# Reshaping a nanobody against a GntR family regulator

Let's begin with our starting design, a nanobody that rests against a largely helical face of a GntR family transcriptional regulator from Bacillota.

Here is the target: MEEQRVGSFRFLIDFSQPLYEQILNQVRSSIAKGEIEMGSKMPSVRDLAQELRMNPNTVMRAYQELERDGLTEKRRGLGTYVTSSSERIASFREQLAMTYIDQFLGQMSSLGLSWEDVQQYIRNRQDGDHEEGGEKA

And here is the nanobody: QVQLVESGGGLVRTGGSLRLSCAASGSIFSRYPRKWYRQAPGLQREWIATILSNGVTIYASSVEGRFTGSRENEETVYLYLNNLEPEDTAVYYCEVRDILSSVSYWGQGTQVTVSS

We number residues sequentially along each chain, without an antibody numbering scheme. Every structure and every change in binding comes from a computer model's assessment of predicted interfaces, and none is measured.

The nanobody's CDR1 lies along the target's Q95, M98 and T99, with its K35 reaching the target's E65 and D69. CDR2 meets the target around S91 and G70, while CDR3 spans from the target's E21 and R28 to Y100. Framework residue W47 leans on the target's R68.

We compare each design with the best so far, the incumbent. Substitutions are always in the nanobody, and the partners they touch belong to the target.

## 1. Y32->W and R97->Y

In CDR1, Y32 rests against Q95 and M98 and hydrogen-bonds to T99. In CDR3, R97 forms a salt bridge with E21.

Computed binding is about unchanged, so the incumbent stays. W32 only grazes Q95 and T99, while Y97 gives up the salt bridge to lie against R28. Gains and losses may be cancelling.

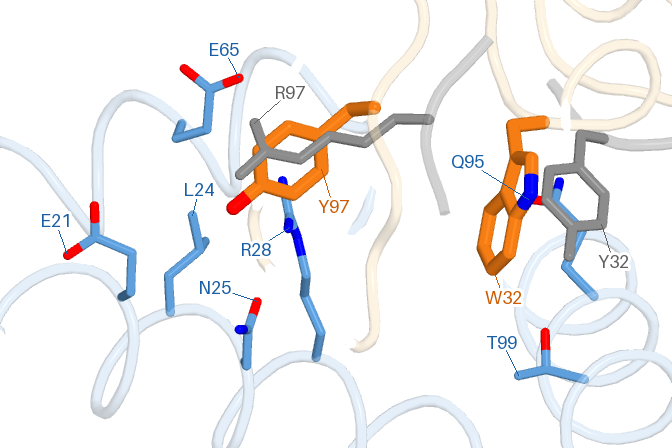
Y32->W and R97->Y near the target's E21, R28, Q95 and T99, with old side chains gray, new ones orange and target residues blue. These views use one predicted model apiece and draw its polar contacts as dashes; the text goes by what most predictions agree on, which may be fewer bonds.

## 2. S53->H and I58->Y

Now to CDR2, where S53 hydrogen-bonds to S91 and E94, and I58 touches G70.

Predicted affinity is much the same, and we keep the incumbent. H53 sits against Q95 and M98, its backbone bonding to Q95, and Y58 spreads over D69, G70 and R88. Notice that touching more of the target brings no evident benefit here.

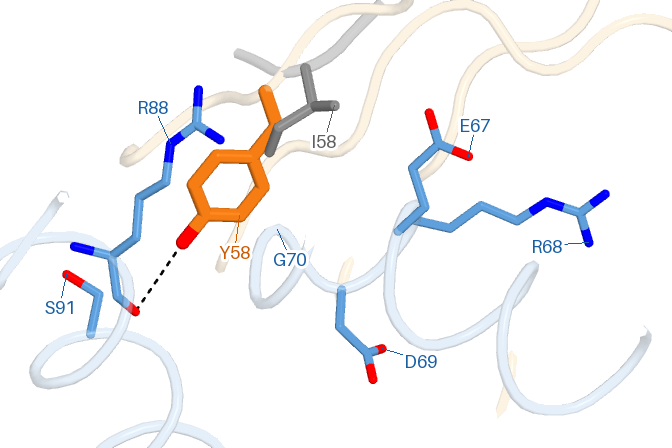
I58->Y beside the target's D69, G70 and R88.

## 3. Y32->R and I58->E

Here charges replace Y32, which contacts Q95, M98 and T99, and I58, the neighbor of G70.

This design is expected to be a weaker binder. Both charges find partners: R32 pairs with D102 while bonding to T99, and E58 pairs with R88. But the nanobody's K35 loses its salt bridges to E65 and D69. The new pairs may not repay that loss, since exposed charges are already well satisfied by water.

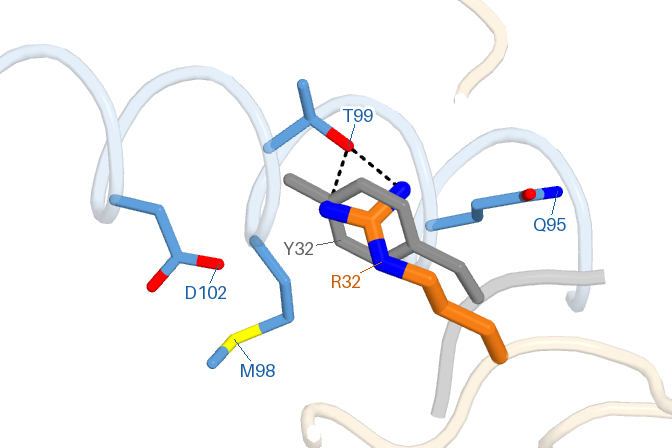
Y32->R with the target's Q95, M98, T99 and D102.

## 4. P33->G and L52->R

P33 in CDR1 sits against Q95, and L52 in CDR2 against R88 and S91.

Computed binding goes down. G33 makes no lasting contact, and R52 hydrogen-bonds to Q95 and the backbone of D69. Glycine may loosen a loop that proline stiffens, or arginine may be a poor exchange for leucine's compact, nonpolar surface. We cannot separate the two.

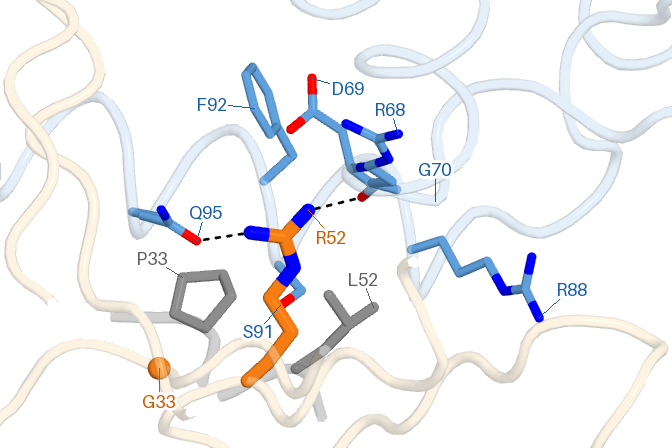
L52->R and P33->G among the target's D69, R88, S91 and Q95.

## 5. S53->D and I58->T

We return to S53, with its hydrogen bonds to S91 and E94, and to I58, against G70.

Predicted affinity is far lower, and the model cannot place the nanobody reliably. That leaves no new contacts to read. One plausible cause is that aspartate brings a negative charge up to E94, which neither serine nor a neutral histidine does.

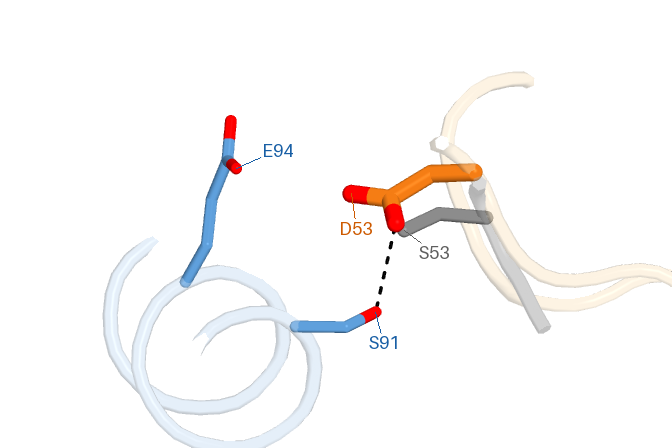
S53->D next to the target's S91 and E94.

## 6. R31->W and I99->Y

R31 in CDR1 pairs with E94 and touches M98. I99 in CDR3 nestles among R28, F92, Q95 and L96.

We get a design expected to be a weaker binder. W31 lies against Q95 and M98 but cannot form a salt bridge. Y99 keeps most of isoleucine's neighbors and bonds to Q95, yet loses L96. The missing charge or a poorer fit in this partly hydrophobic niche could be responsible.

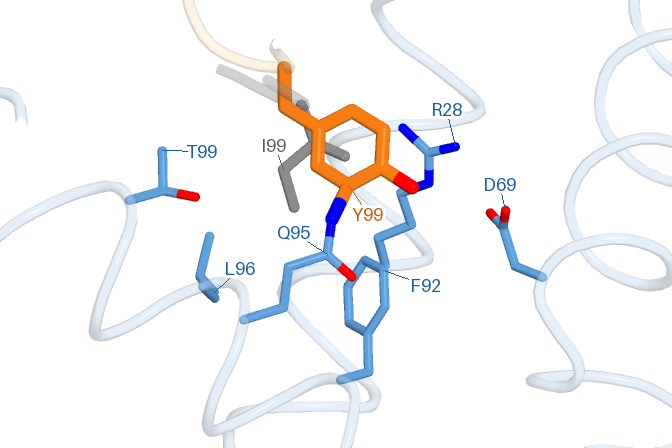
I99->Y amid the target's R28, F92, Q95 and L96.

## 7. S53->P and L100->F

S53 bonds to S91 through both backbone and side chain, and also to E94. L100 in CDR3 rests on T99 and Y100.

Computed binding goes down sharply, with no trustworthy arrangement of the complex. Proline lacks both a hydroxyl and a backbone NH, so it may break CDR2's hydrogen bonds. Phenylalanine could also be too bulky for leucine's place.

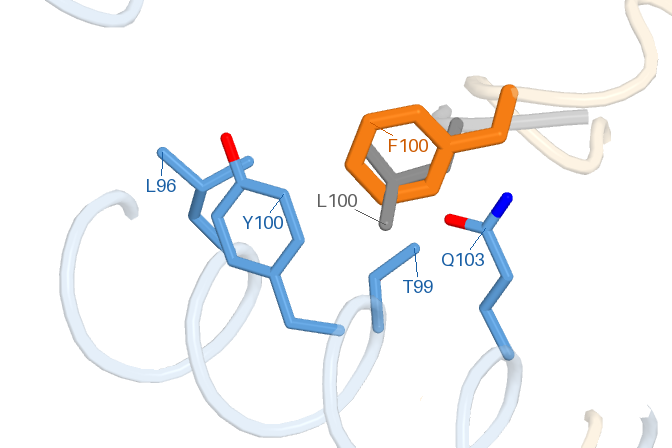
L100->F near the target's L96, T99, Y100 and Q103.

## 8. I58->T and R97->Y

This design pairs two substitutions we have met separately, at I58, which touches G70, and R97, the partner of E21.

Predicted affinity is higher, and we carry both forward in a new incumbent. T58 still touches G70, while Y97 hydrogen-bonds to R28 and lies against E65. Elsewhere, the nanobody's R31 switches from E94 to D102, S53 bonds to Q95, and N54 bonds to S91.

A neutral tyrosine may suit the neighborhood of positive R28 better than arginine does, although neither substitution is tested alone. Threonine's presence here also points toward S53->D as the difficulty in design 5.

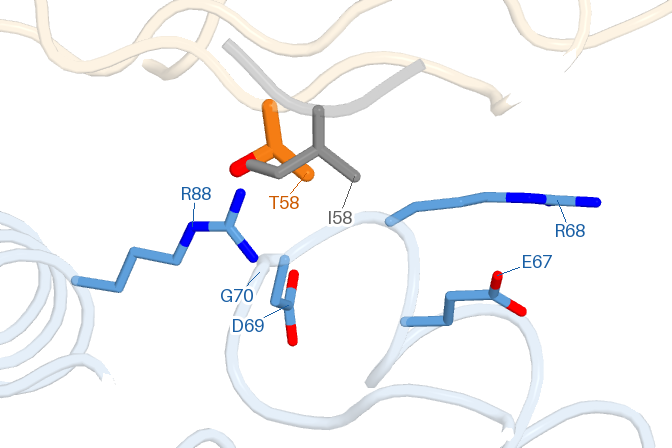
I58->T alongside the target's R68, D69, G70 and R88.

## 9. V56->G and D98->N

In our new incumbent, V56 in CDR2 lies against E87 and S91, while D98 in CDR3 only brushes T99.

This is expected to be a much weaker binder, and no dependable binding mode emerges. Glycine removes valine's contact surface and frees the backbone, so it seems a likelier cause than the modest change from acid to amide.

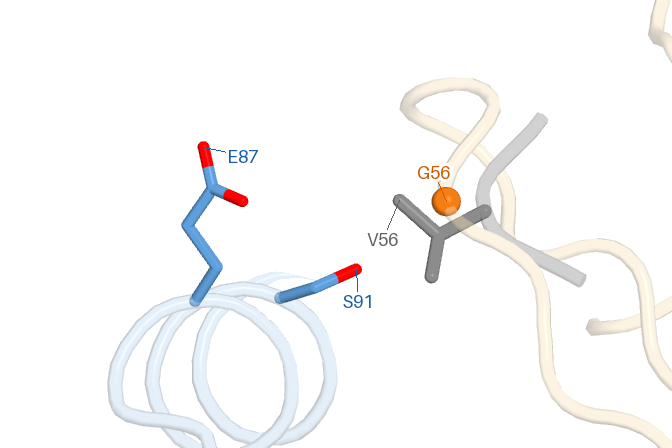
V56->G by the target's E87 and S91.

## 10. V56->G and S101->N

Again V56, the neighbor of E87 and S91, becomes glycine, now with a change at CDR3's S101, which just skims E21.

Computed binding goes down steeply, and the nanobody's placement is uncertain. Designs 9 and 10 share V56->G, which strengthens our suspicion that valine matters.

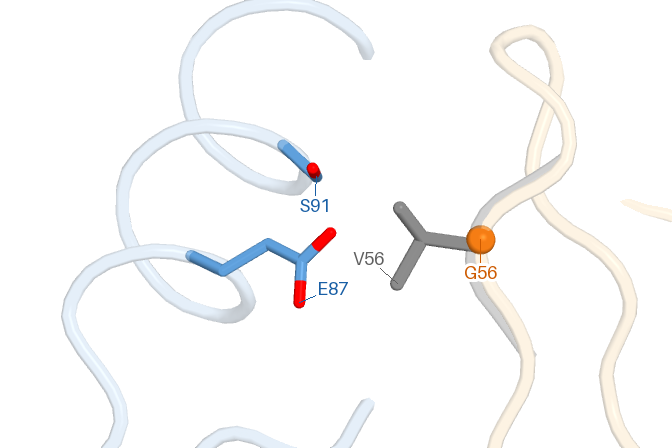
V56->G near the target's E87 and S91, with the variant overlaid on the earlier design's pose.

## 11. L52->F and I99->M

Both substitutions keep hydrophobic character. L52 now contacts S91 and Q95, while I99 touches T99 and bonds to R28 through its backbone.

Predicted affinity is much lower, and the model finds no convincing complex. Together with designs 4 and 6, this suggests that the shape of a branched aliphatic side chain matters at one or both positions.

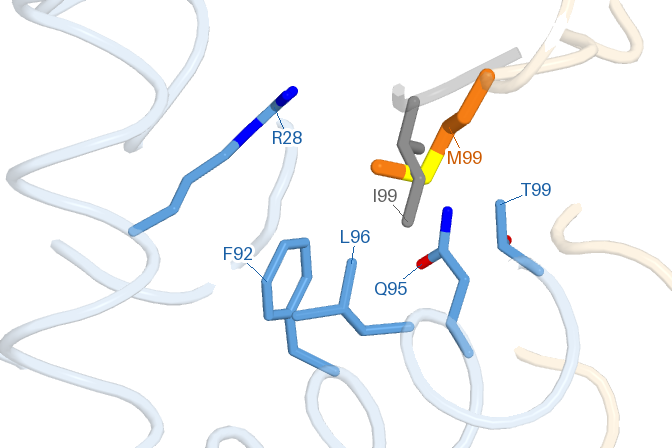
I99->M among the target's R28, F92, Q95, L96 and T99.

## 12. V56->L and S102->G

Here V56, against E87 and S91, grows by a carbon. S102 in CDR3, in faint contact with Y20, E21 and L24, loses its side chain.

The expected result is a far weaker binder, again without a reliable placement. Position 56 may need valine's size, given how both glycine and leucine fare, though a more flexible CDR3 could contribute.

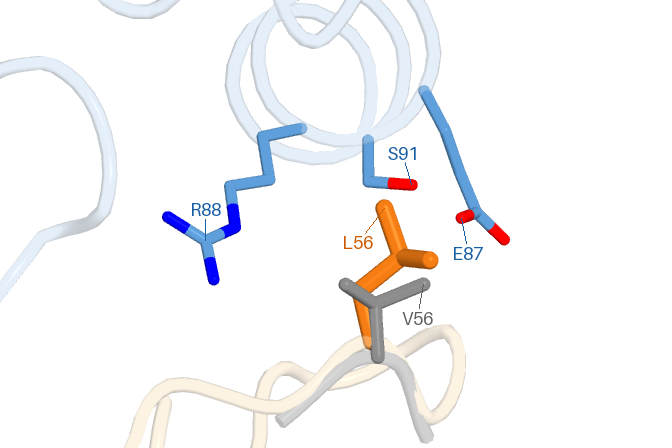
V56->L near the target's E87, R88 and S91, with the variant overlaid on the earlier design's pose.

## 13. R31->F and N54->G

R31 pairs with D102, touches M98 and bonds to Q95 through its backbone. N54 in CDR2 hydrogen-bonds to S91.

Computed binding goes down a long way, and the model cannot settle on a complex. Neither replacement can make the old side chain's polar interaction, so both loops may lose an anchor.

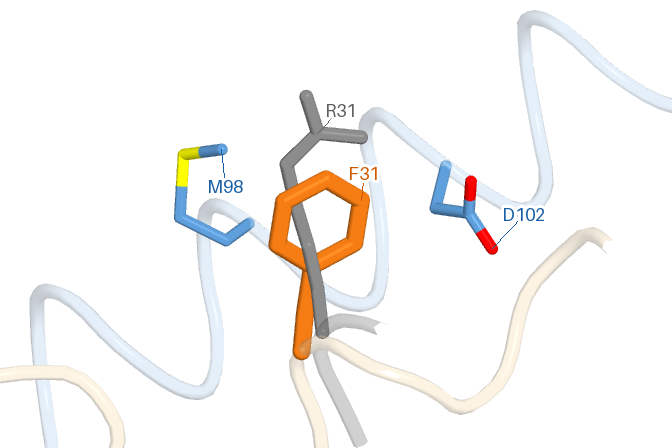
R31->F beside the target's M98 and D102.

## 14. D98->N and S101->N

Both residues sit at the fringe of the interface, with D98 grazing T99 and S101 grazing E21.

This design is expected to be a stronger binder, and it becomes the incumbent with both substitutions. The asparagines make the same faint contacts, which do not explain the gain. Removing a negative charge near an acidic target surface might help, since D98 starts out close to the target's D102. Each substitution previously accompanied V56->G, so glycine looks even more responsible for those results.

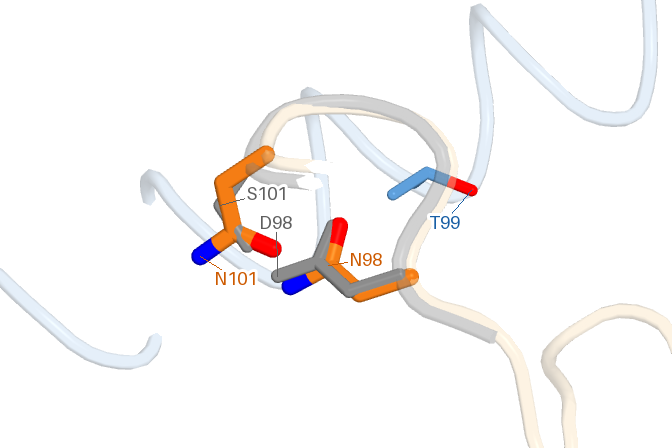
D98->N and S101->N, with the target's T99.

## 15. R31->F and T58->F

Phenylalanine replaces both R31, which holds D102 and bonds to Q95, and T58, which touches G70.

Predicted affinity is far lower, so the incumbent stands. The nanobody shifts, with F31 against M98 and F58 against E87 and A90. Its K35 loses E65, and its W47 and T50 both lose R68. Since design 2 tolerates a ring at 58, losing R31 is the more consistent suspect.

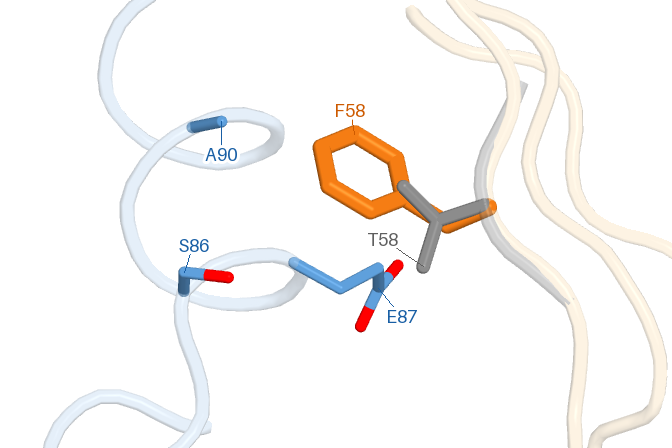
T58->F near the target's S86, E87 and A90, with the old binder overlaid on the new pose.

## What the target asks of a binder

Our best is design 14, which carries I58->T, R97->Y, D98->N and S101->N. Its predicted affinity is far higher than the starting design's, although confidence in the modelled interface is only moderate.

Here is its sequence: QVQLVESGGGLVRTGGSLRLSCAASGSIFSRYPRKWYRQAPGLQREWIATILSNGVTTYASSVEGRFTGSRENEETVYLYLNNLEPEDTAVYYCEVYNILNSVSYWGQGTQVTVSS

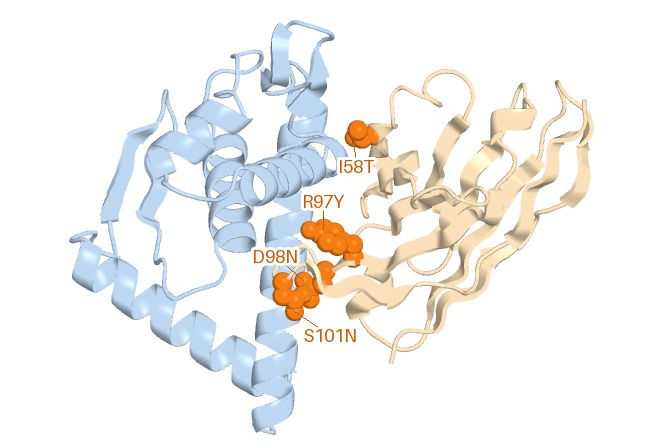
The whole final complex, with the target pale blue, the nanobody pale orange and side chains that differ from the start as orange spheres.

So what do the predictions favor, bearing in mind that substitutions always come in pairs? Along the target's helix from E87 to Q103, they favor arginine at nanobody position 31 to meet D102, and hydrogen-bonding residues at 53 and 54 for Q95 and S91. They retain Y32 and P33 against T99 and Q95, and the branched side chains of L52, V56, I99 and L100, with I99 reaching F92 and L96.

Across the rest of the site, they favor tyrosine at 97 facing R28, together with threonine at 58 beside G70, and neutral asparagines at 98 and 101. The nanobody's K35 keeps hold of E65, and its W47 and T50 of R68.

The predictions discourage aromatics at 31, aspartate or proline at 53, shrinking or enlarging V56, and reshaping the aliphatic contacts. Above all, they favor additions that leave these existing anchors in place.